# Mutating a helical minibinder against a DUF7668 domain

The starting design was a 91-residue helical minibinder set against a DUF7668 domain-containing protein from Sphingomonadaceae. Every structure and every outcome described here was computed, and none was measured.

Target sequence: MVLMDGAEHPVPELWRAKFAEIAAAFAAGDFQFCKSHVEGVEPVDQETADHIAGNVAAYGDRLAPLDEATWHRSIYRWTSAGGYWEVLVDLSTVSEPVSDLTLHAEVYEADCSRLKIDSVHVP

Starting binder: GEEEEAKRLVKELKEAKSLEELDRAIKKLIEFFKRIPKEKRKAIKELIREQYSLKEIVNRFKKLGKSEDEIEKVYDAIMKFKREKWEIVKQ

This is the structural model for those sequences.
């Protein structure tokens, strides 16, 4: 089950397909989902998309679809002040099954039916 | 200055040859971030980002013949370091 205890937990199996869809779109260079519709993701504004694109370009490797290894250490945690689950998914690149690039998202429903992309960067 | 100290501490991280050395280097870096003025933290984080990579650290441990279990612990340590550092810097 998805917990509201504020502790770090592995990304639930239920949510993984959604994040895999997002990562696949980003690997194709589609940071605003113009070609790949991903249900439940709030629109990504141009400023956020530009920042993500810039951070990915600066990393020096290309994004790839998520490797299963990402689920070993990607986490969520409940934020009581915000009323949502903060999610951190370590992205995969062509040369790295798990990279330093981290997708930060806010999940608003326990079934992952509504979420927002905050950033992609090296923390 | 802080930049020179940051580079020295990152060198320990880059050159760690055991989980004990890696954990020690990470601890030193976290304590360093806590000590420097808040207004310098973001710039120092960006400087450090250019000095090392997860790929380089993992590849070094693989070249040293570390077991798959030890490599998993390297990932654990680095990912925890990233999250802790980010929490300190984003304030």
């Amino acid at each position: 089950m998805v917990l509201m205890d504020g502790a770090e937990h592995p990304v639930p199996e239920l949510w993984r397909a959604k994040f895999a869809e997002i990562a696949a779109a980003f690997a194709a260079g589609d940071f605003q989902f113009c070609k790949s519709h991903v249900e439940g993701v709030e629109p990504v504004d141009q400023e956020t998309a530009d920042h993500i694109a810039g951070n990915v370009a600066a990393y020096g490797d290309r994004l790839a679809p998520l490797d299963e290894a990402t689920w070993h250490r990607s986490i969520y945690r409940w934020t009581s002040a915000g009323g949502y689950w903060e999610v951190l998914v370590d992205l995969s690149t062509v040369s790295e099954p798990v990279s330093d690039l981290t997708l930060h998202a806010e999940v608003y429903e326990a079934d992952c039916s509504r979420l927002k992309i905050d950033s992609v960067h090296v923390p | 200055g802080e930049e020179e100290e940051a580079k020295r501490l990152v060198k320990e991280l880059k050159e760690a040859k055991s989980l004990e050395e890696l954990d020690r280097a990470i601890k030193k870096l976290i304590e360093f971030f806590k000590r420097i003025p808040k207004e310098k933290r973001k710039a120092i984080k960006e400087l450090i980002r250019e000095q090392y990579s997860l790929k380089e650290i993992v590849n070094r441990f693989k070249k040293l013949g570390k077991s798959e279990d030890e490599i998993e612990k390297v990932y654990d340590a680095i990912m925890k370091f990233k999250r802790e550092k980010w929490e300190i810097v984003k304030q």

The binder met the target with three helices. From helix 3, Lys45 and Arg49 touched the target's C-terminal Val122 and Pro123. From helix 4, Leu54 and Lys55 lay against the target loop running from Ser95 to Asp100. Helix 5 supplied the rest: its Glu72, Tyr75, Asp76 and Met79 gathered around the target's Arg73, while its Lys82, Arg83, Lys85, Trp86, Glu87 and Lys90 faced the target's strands and C-terminus.

Each round mutated the best design so far, called the parent, and was judged against it.

## Round 1: Lys45Pro

Lys45Pro ranked far lower than the starting design, and the complex could no longer be modelled with confidence. The lysine had hydrogen-bonded to the backbone of the target's Val122 and rested against Pro123. Proline has no donor for that bond and probably also distorted helix 3.

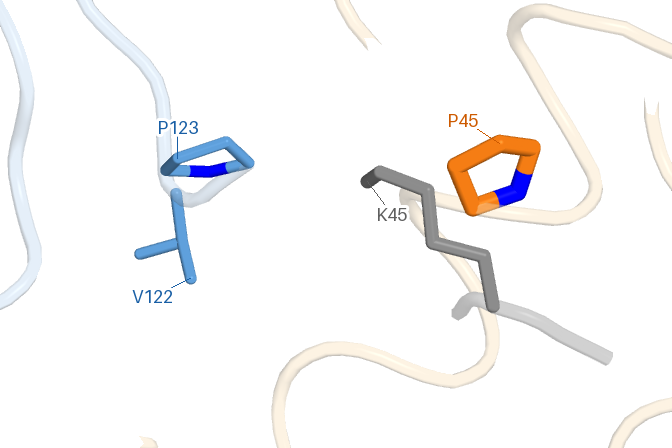
Lys45Pro beside the target's Val122 and Pro123, with the old side chain gray, the new one orange and target residues blue. Dashes in these pictures mark polar contacts in a single prediction; the discussion ignores those that don't recur across predictions.

## Round 2: Glu87Arg

With Glu87Arg, predicted affinity fell. The glutamate had formed a salt bridge with the target's Arg77. The arginine found acidic partners in the target's Glu8 and Glu86, but put its positive charge next to Arg77, and the binder's Lys82 exchanged its links to the target's Asp90 and Thr102 for a salt bridge with Asp100. The new pairings apparently did not repay turning an attraction into a repulsion.

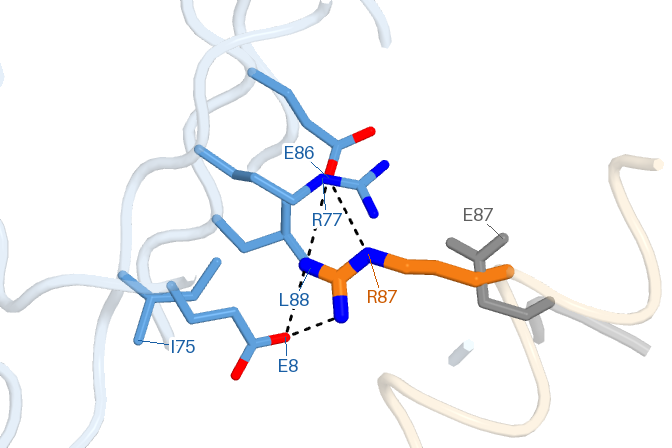
Glu87Arg among the target's Glu8, Arg77 and Glu86.

## Round 3: Tyr75Arg

Tyr75Arg was predicted to destabilize the complex severely, leaving the binder without a reliable placement. The tyrosine had lain against the target's Arg73. An aromatic ring is a good neighbour for an arginine side chain, and the mutation presumably lost that fit while bringing like charges together.

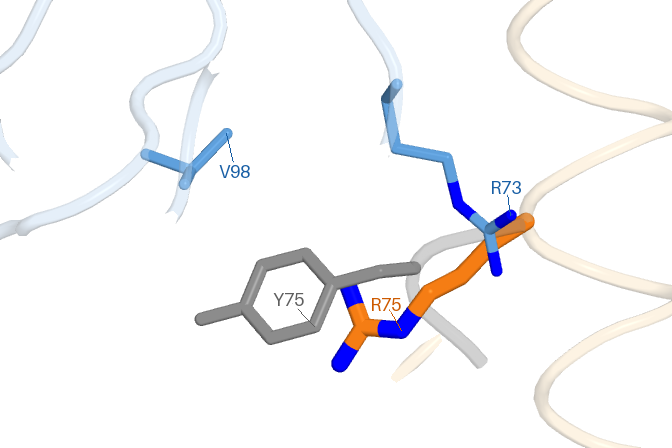
Tyr75Arg with the target's Arg73 and Val98.

## Round 4: Leu54His

Leu54His ranked much lower, with no trustworthy model of the complex. Leucine had nestled against the target's Ser99 and Asp100, and its backbone had hydrogen-bonded to Asp100. A rigid, polar ring may fit poorly where the main chain comes so close to the target loop.

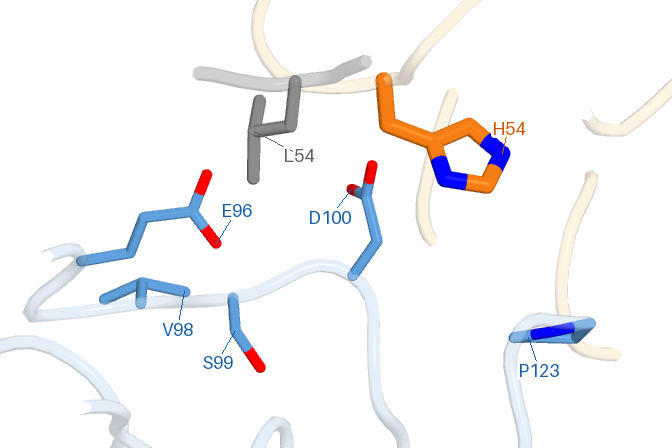
Leu54His at the target loop containing Val98, Ser99 and Asp100.

## Round 5: Lys90Arg

The modelled interface improved with Lys90Arg. The lysine had sat near the target's Arg77 with no acidic partner. Arginine remained near that like charge but also formed a salt bridge with the target's Glu86, plausibly thanks to its longer reach and broader charged group. The binder's Trp86 left the target's His121 and settled against Glu86 and Leu88, while the binder's Lys45 lost its hydrogen bond to the target's Val122. This variant became the parent.

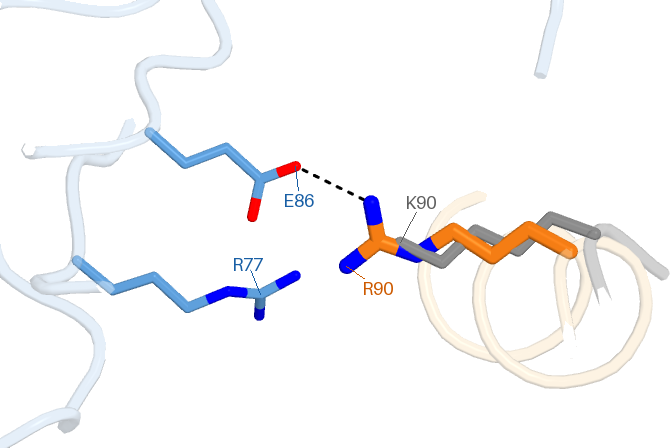
Lys90Arg near the target's Arg77 and Glu86.

## Round 6: Lys82Arg

Lys82Arg was predicted to bind far more weakly than the new parent. The lysine had paired with the target's Asp90, hydrogen-bonded to Thr102 and the Asp100 backbone, and touched Pro123. Arginine kept all of this and added a salt bridge with Asp100, so the contacts do not explain the loss. Its bulkier tip may have been hard to accommodate.

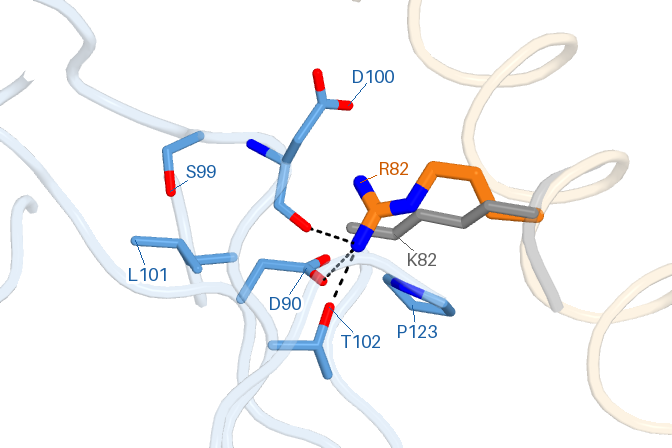
Lys82Arg amid the target's Asp90, Asp100, Thr102 and Pro123.

## Round 7: Tyr75Gln

Predicted affinity dropped sharply with Tyr75Gln. Glutamine lay against the target's Val98 instead of Arg73. The binder's Glu72 also lost its backbone hydrogen bond to Arg73, and helix 4 lost contacts with the target's Ser95 and Asp100. Since a neutral replacement also did badly, charge repulsion was unlikely to be the whole story in round 3; the ring itself seemed to matter.

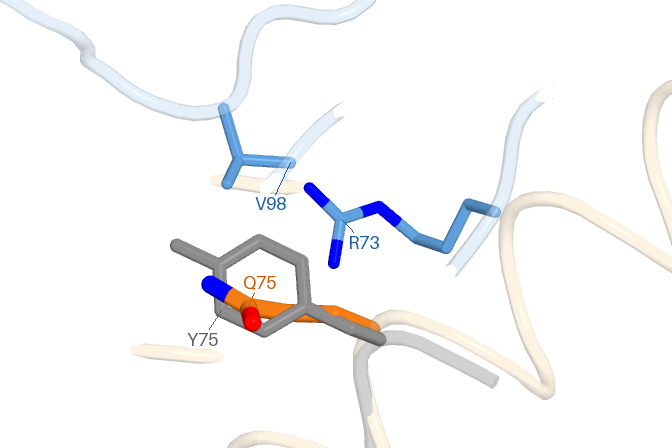
Tyr75Gln alongside the target's Arg73 and Val98.

## Round 8: Tyr75Asp

Tyr75Asp ranked far lower, and the binder's position became uncertain. An acid might in principle have paired with the target's Arg73, but aspartate is short and offers little of the surface that tyrosine had laid against it. Positive, neutral and negative replacements had all fared badly, which suggested that shape counted for more than charge here.

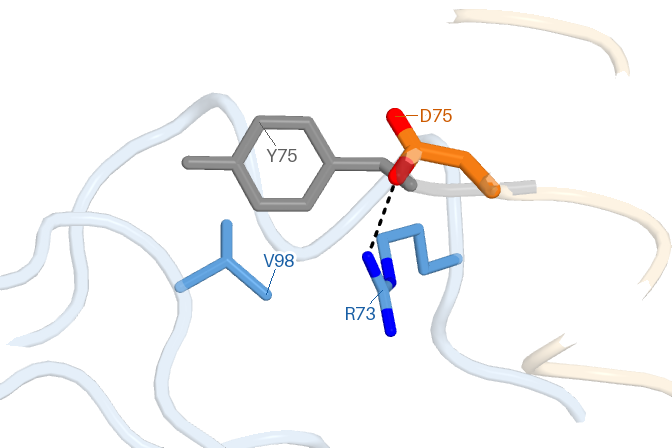
Tyr75Asp shown with the target's Arg73 and Val98.

## Round 9: Glu72Tyr

Glu72Tyr was predicted to destabilize the complex greatly, and no dependable binding mode emerged. The glutamate had held the target's Arg73 through a salt bridge and a backbone hydrogen bond. Tyrosine removed the charge and added bulk, and either could have been responsible. A ring suited binder position 75, but apparently not this approach to the same arginine.

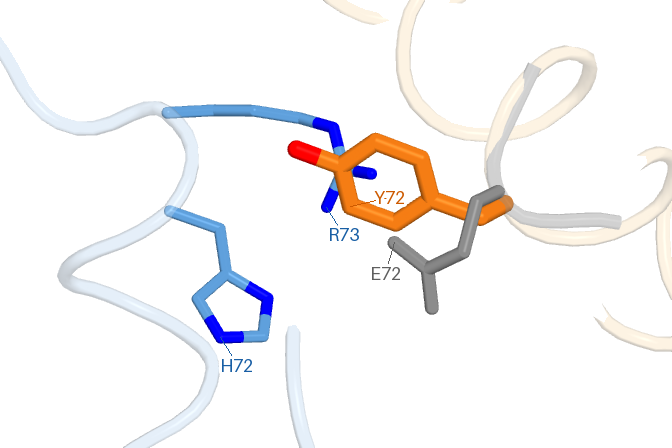
Glu72Tyr laid onto the parent's pose, next to the target's His72 and Arg73.

## Round 10: Arg49Asn

Arg49Asn was predicted to bind much more tightly. The arginine had merely leaned on the target's Val122. Asparagine kept that contact and hydrogen-bonded to the backbone of both Val122 and Pro123, so a short amide appeared well matched to the exposed main chain at the target's end.

The interface also adjusted elsewhere. The binder's Leu54 shifted its side-chain contact from the target's Asp100 to Val98, and the binder's Lys82 drew against Asp100 while releasing Asp90 and Thr102. The parent from here carried Arg49Asn/Lys90Arg.

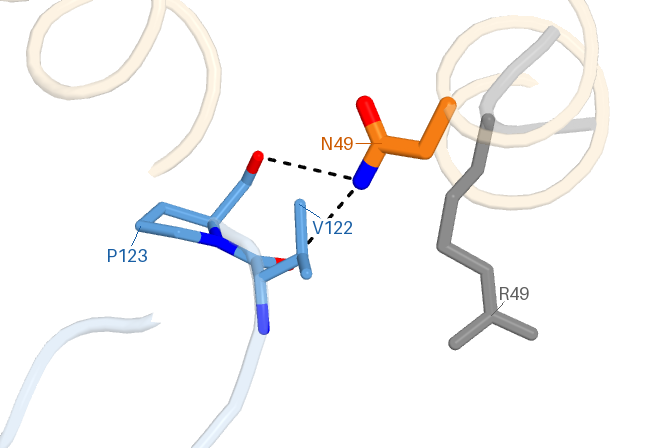
Arg49Asn at the target's Val122 and Pro123.

## Round 11: Leu54Met

Leu54Met left predicted affinity essentially unchanged. Like leucine, methionine touched the target's Val98 and Ser99 and preserved the backbone hydrogen bond to Asp100. A flexible hydrophobic chain of similar size could evidently do the same job, but with no gain the parent kept its leucine.

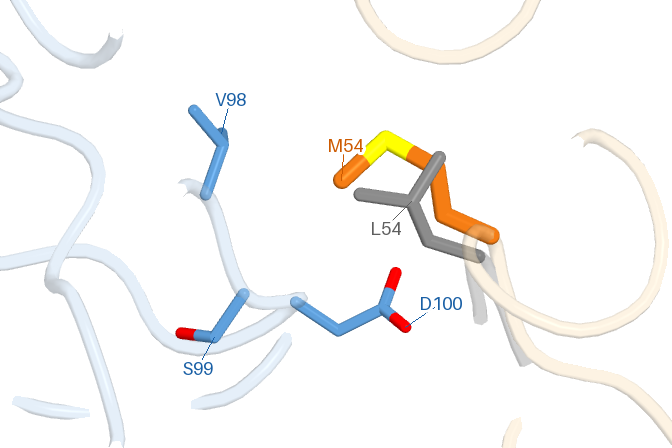
Leu54Met against the target's Val98, Ser99 and Asp100.

## Round 12: Trp86Arg

The modelled interface deteriorated badly with Trp86Arg. The binder's tryptophan had spread across the target's Glu86, Leu88, His104 and Pro123. Arginine still touched Leu88 and Pro123, and it formed a salt bridge with Glu86 and a hydrogen bond to His104, but it brought another positive charge near the target's Arg77. The binder's Arg83 also lost touch with Leu88. Polar bonds seemed a poor substitute for the broad indole surface.

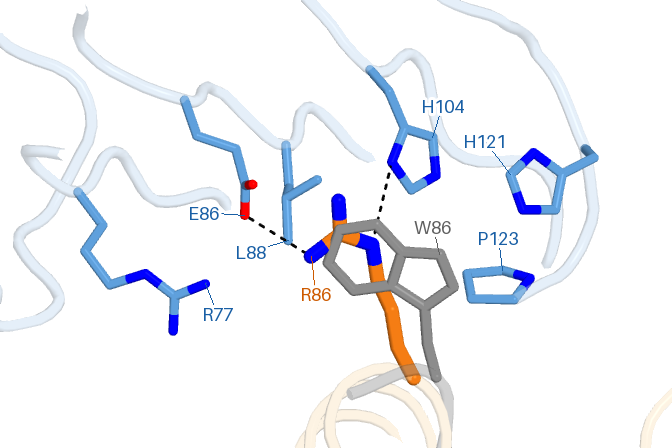
Trp86Arg over the target's Arg77, Glu86, Leu88, His104 and Pro123.

## Round 13: Asp76Glu

Asp76Glu ranked lower. Aspartate had formed a salt bridge with the target's Arg73, whereas glutamate only grazed it. The charge was the same, so the extra methylene probably put the carboxylate out of register. The binder's Arg83 also swung from the target's Asp90 to Glu8.

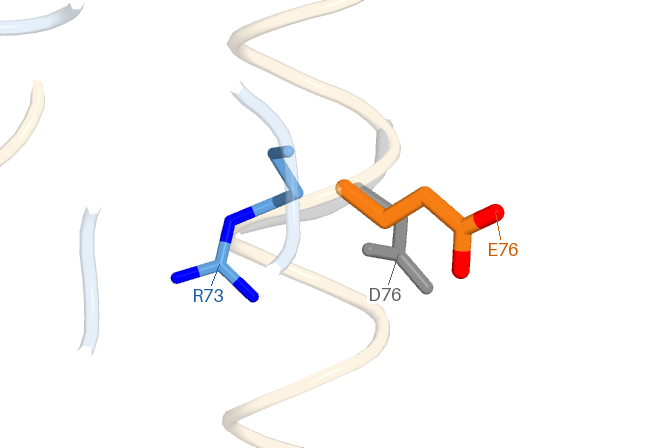
Asp76Glu beside the target's Arg73.

## Round 14: Asp76Trp

With Asp76Trp, predicted affinity fell steeply. Tryptophan lay against the target's Arg73 and Ile75 but could not replace the salt bridge. The binder's Arg83 again left the target's Asp90 for Glu8, and the binder's Lys55 lost its hydrogen bond to the target's Ser95. Added bulk may have compounded the loss of the ion pair.

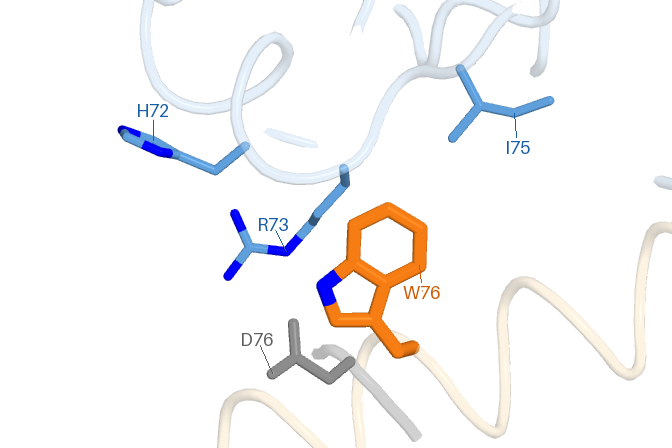
Asp76Trp near the target's His72, Arg73 and Ile75.

## Round 15: Trp86His

Trp86His was predicted to bind more weakly. The smaller ring still met the target's His104 and Pro123 but no longer reached Glu86 or Leu88. The binder's Arg83 gave up the target's Asp90 and the Arg73 backbone in favour of Glu8. The penalty was milder than with arginine, consistent with a site that prefers an aromatic ring and needs a large one to cover it.

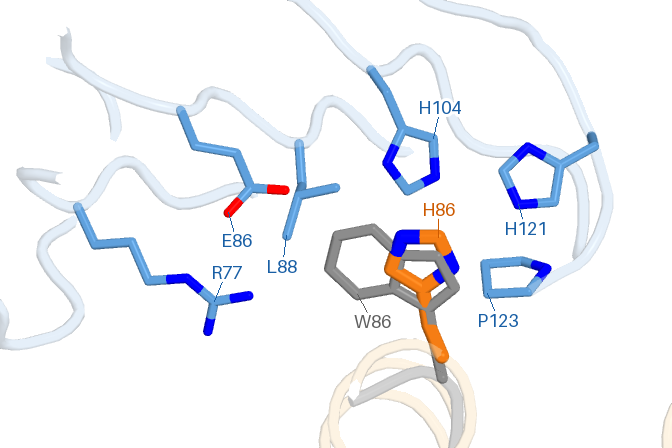
Trp86His with the target's Glu86, Leu88, His104 and Pro123.

## Round 16: Leu54Trp

Leu54Trp ranked far below the parent, and the binder could not be placed convincingly. Leucine had fitted closely against the target's Val98 and Ser99. Tryptophan is also hydrophobic, but its bulk probably prevented the approach needed for the backbone hydrogen bond to the target's Asp100.

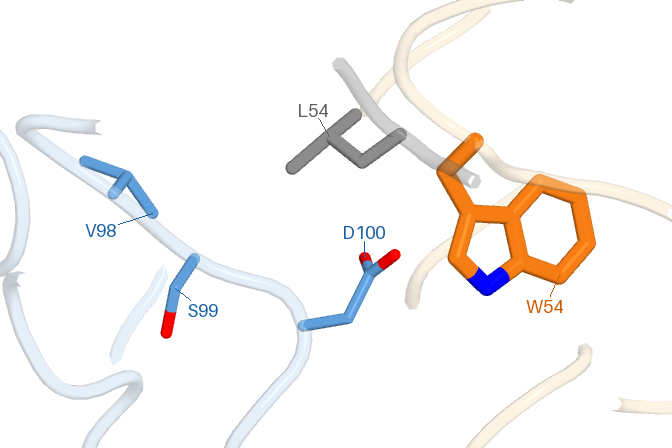
Leu54Trp at the target's Val98, Ser99 and Asp100.

## Round 17: Asp76Ser

Asp76Ser was predicted to destabilize the complex. Serine touched the target's Arg73 but lacked aspartate's charge, and the binder's Met79 and Arg83 lost their contacts with that residue too. The binder's Lys55 also let go of the target's Ser95. Every replacement at position 76 had broken the salt bridge, suggesting that both the charge and the length of aspartate mattered.

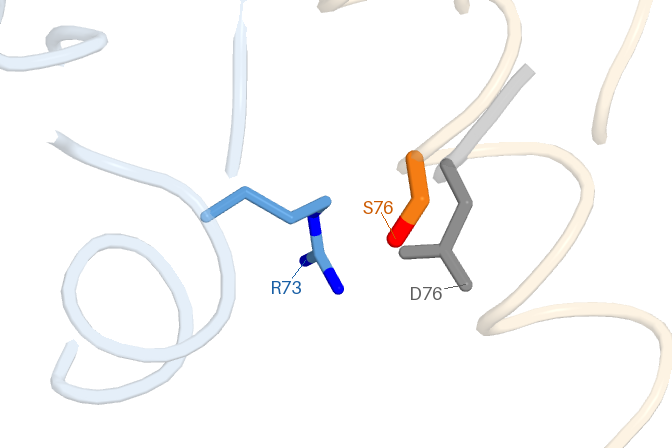
Asp76Ser next to the target's Arg73.

## Round 18: Arg90Gly

Arg90Gly made the modelled interface deteriorate markedly. Glycine had no lasting contact with the target, so the salt bridge to the target's Glu86 vanished, and relief from the nearby Arg77 charge did not make up for it. The binder's Arg83 again moved to the target's Glu8, away from Asp90 and the Arg73 backbone. Glycine may also have loosened the end of helix 5.

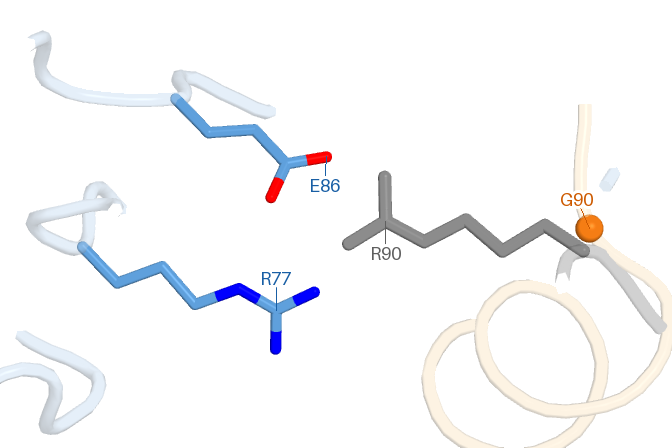
Arg90Gly near the target's Arg77 and Glu86.

## Round 19: Leu54Tyr

Predicted affinity fell a long way with Leu54Tyr, and the docking of the binder was left in doubt. Tyrosine thus behaved like histidine and tryptophan, whereas methionine had reproduced leucine's contacts with the target's Val98, Ser99 and Asp100. The simplest reading was that this loop accepts an aliphatic chain but has no room for a ring.

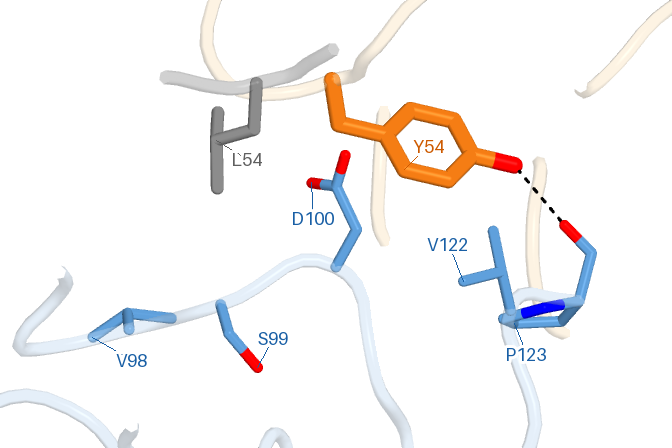
Leu54Tyr with the target's Val98, Ser99, Asp100 and Pro123.

## The final design

The best design was Arg49Asn/Lys90Arg. It ranked far higher than the starting design, and its interface was predicted with confidence.

Final binder: GEEEEAKRLVKELKEAKSLEELDRAIKKLIEFFKRIPKEKRKAIKELINEQYSLKEIVNRFKKLGKSEDEIEKVYDAIMKFKREKWEIVRQ

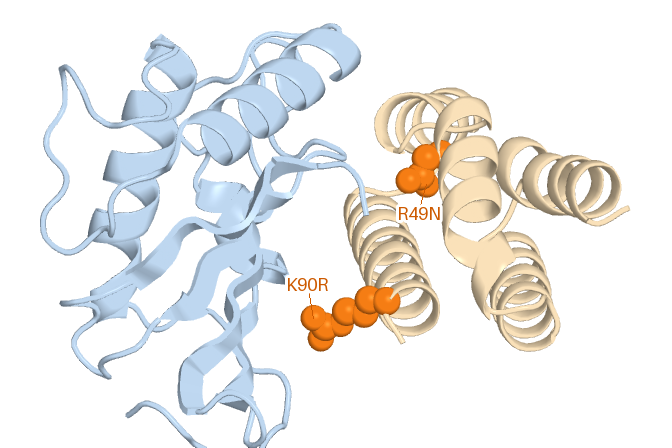
The whole final complex, with the target pale blue, the binder pale orange and the side chains of Arg49Asn/Lys90Arg as orange spheres.

## What this target wants from a binder

Around the target's Arg73, the predictions favored an aromatic ring flanked by acids: Tyr75, Glu72 and specifically the short Asp76 on the binder. At the target's C-terminus, they favored the binder's Asn49 bonding to the backbone of Val122 and Pro123, the largest gain seen, with Lys45 alongside. Against the target's loop at Val98 to Asp100, they favored leucine or methionine at binder position 54, and lysine over arginine at 82.

Over the target's strands, the models preferred a large aromatic, the binder's Trp86, covering Leu88, His104 and their neighbours. They also preferred complementary charges, with the binder's Glu87 facing the target's Arg77 and the binder's Arg90 reaching the target's Glu86.

The predictions argued against proline at binder position 45, rings at 54, bulky aromatics in place of the acids at 72 and 76, loss of the ring at 75, arginine at 86 or 87, and glycine at 90. Extra salt bridges were no guarantee of higher predicted affinity; the mutations that helped added a polar bond while keeping the side chain's existing contacts.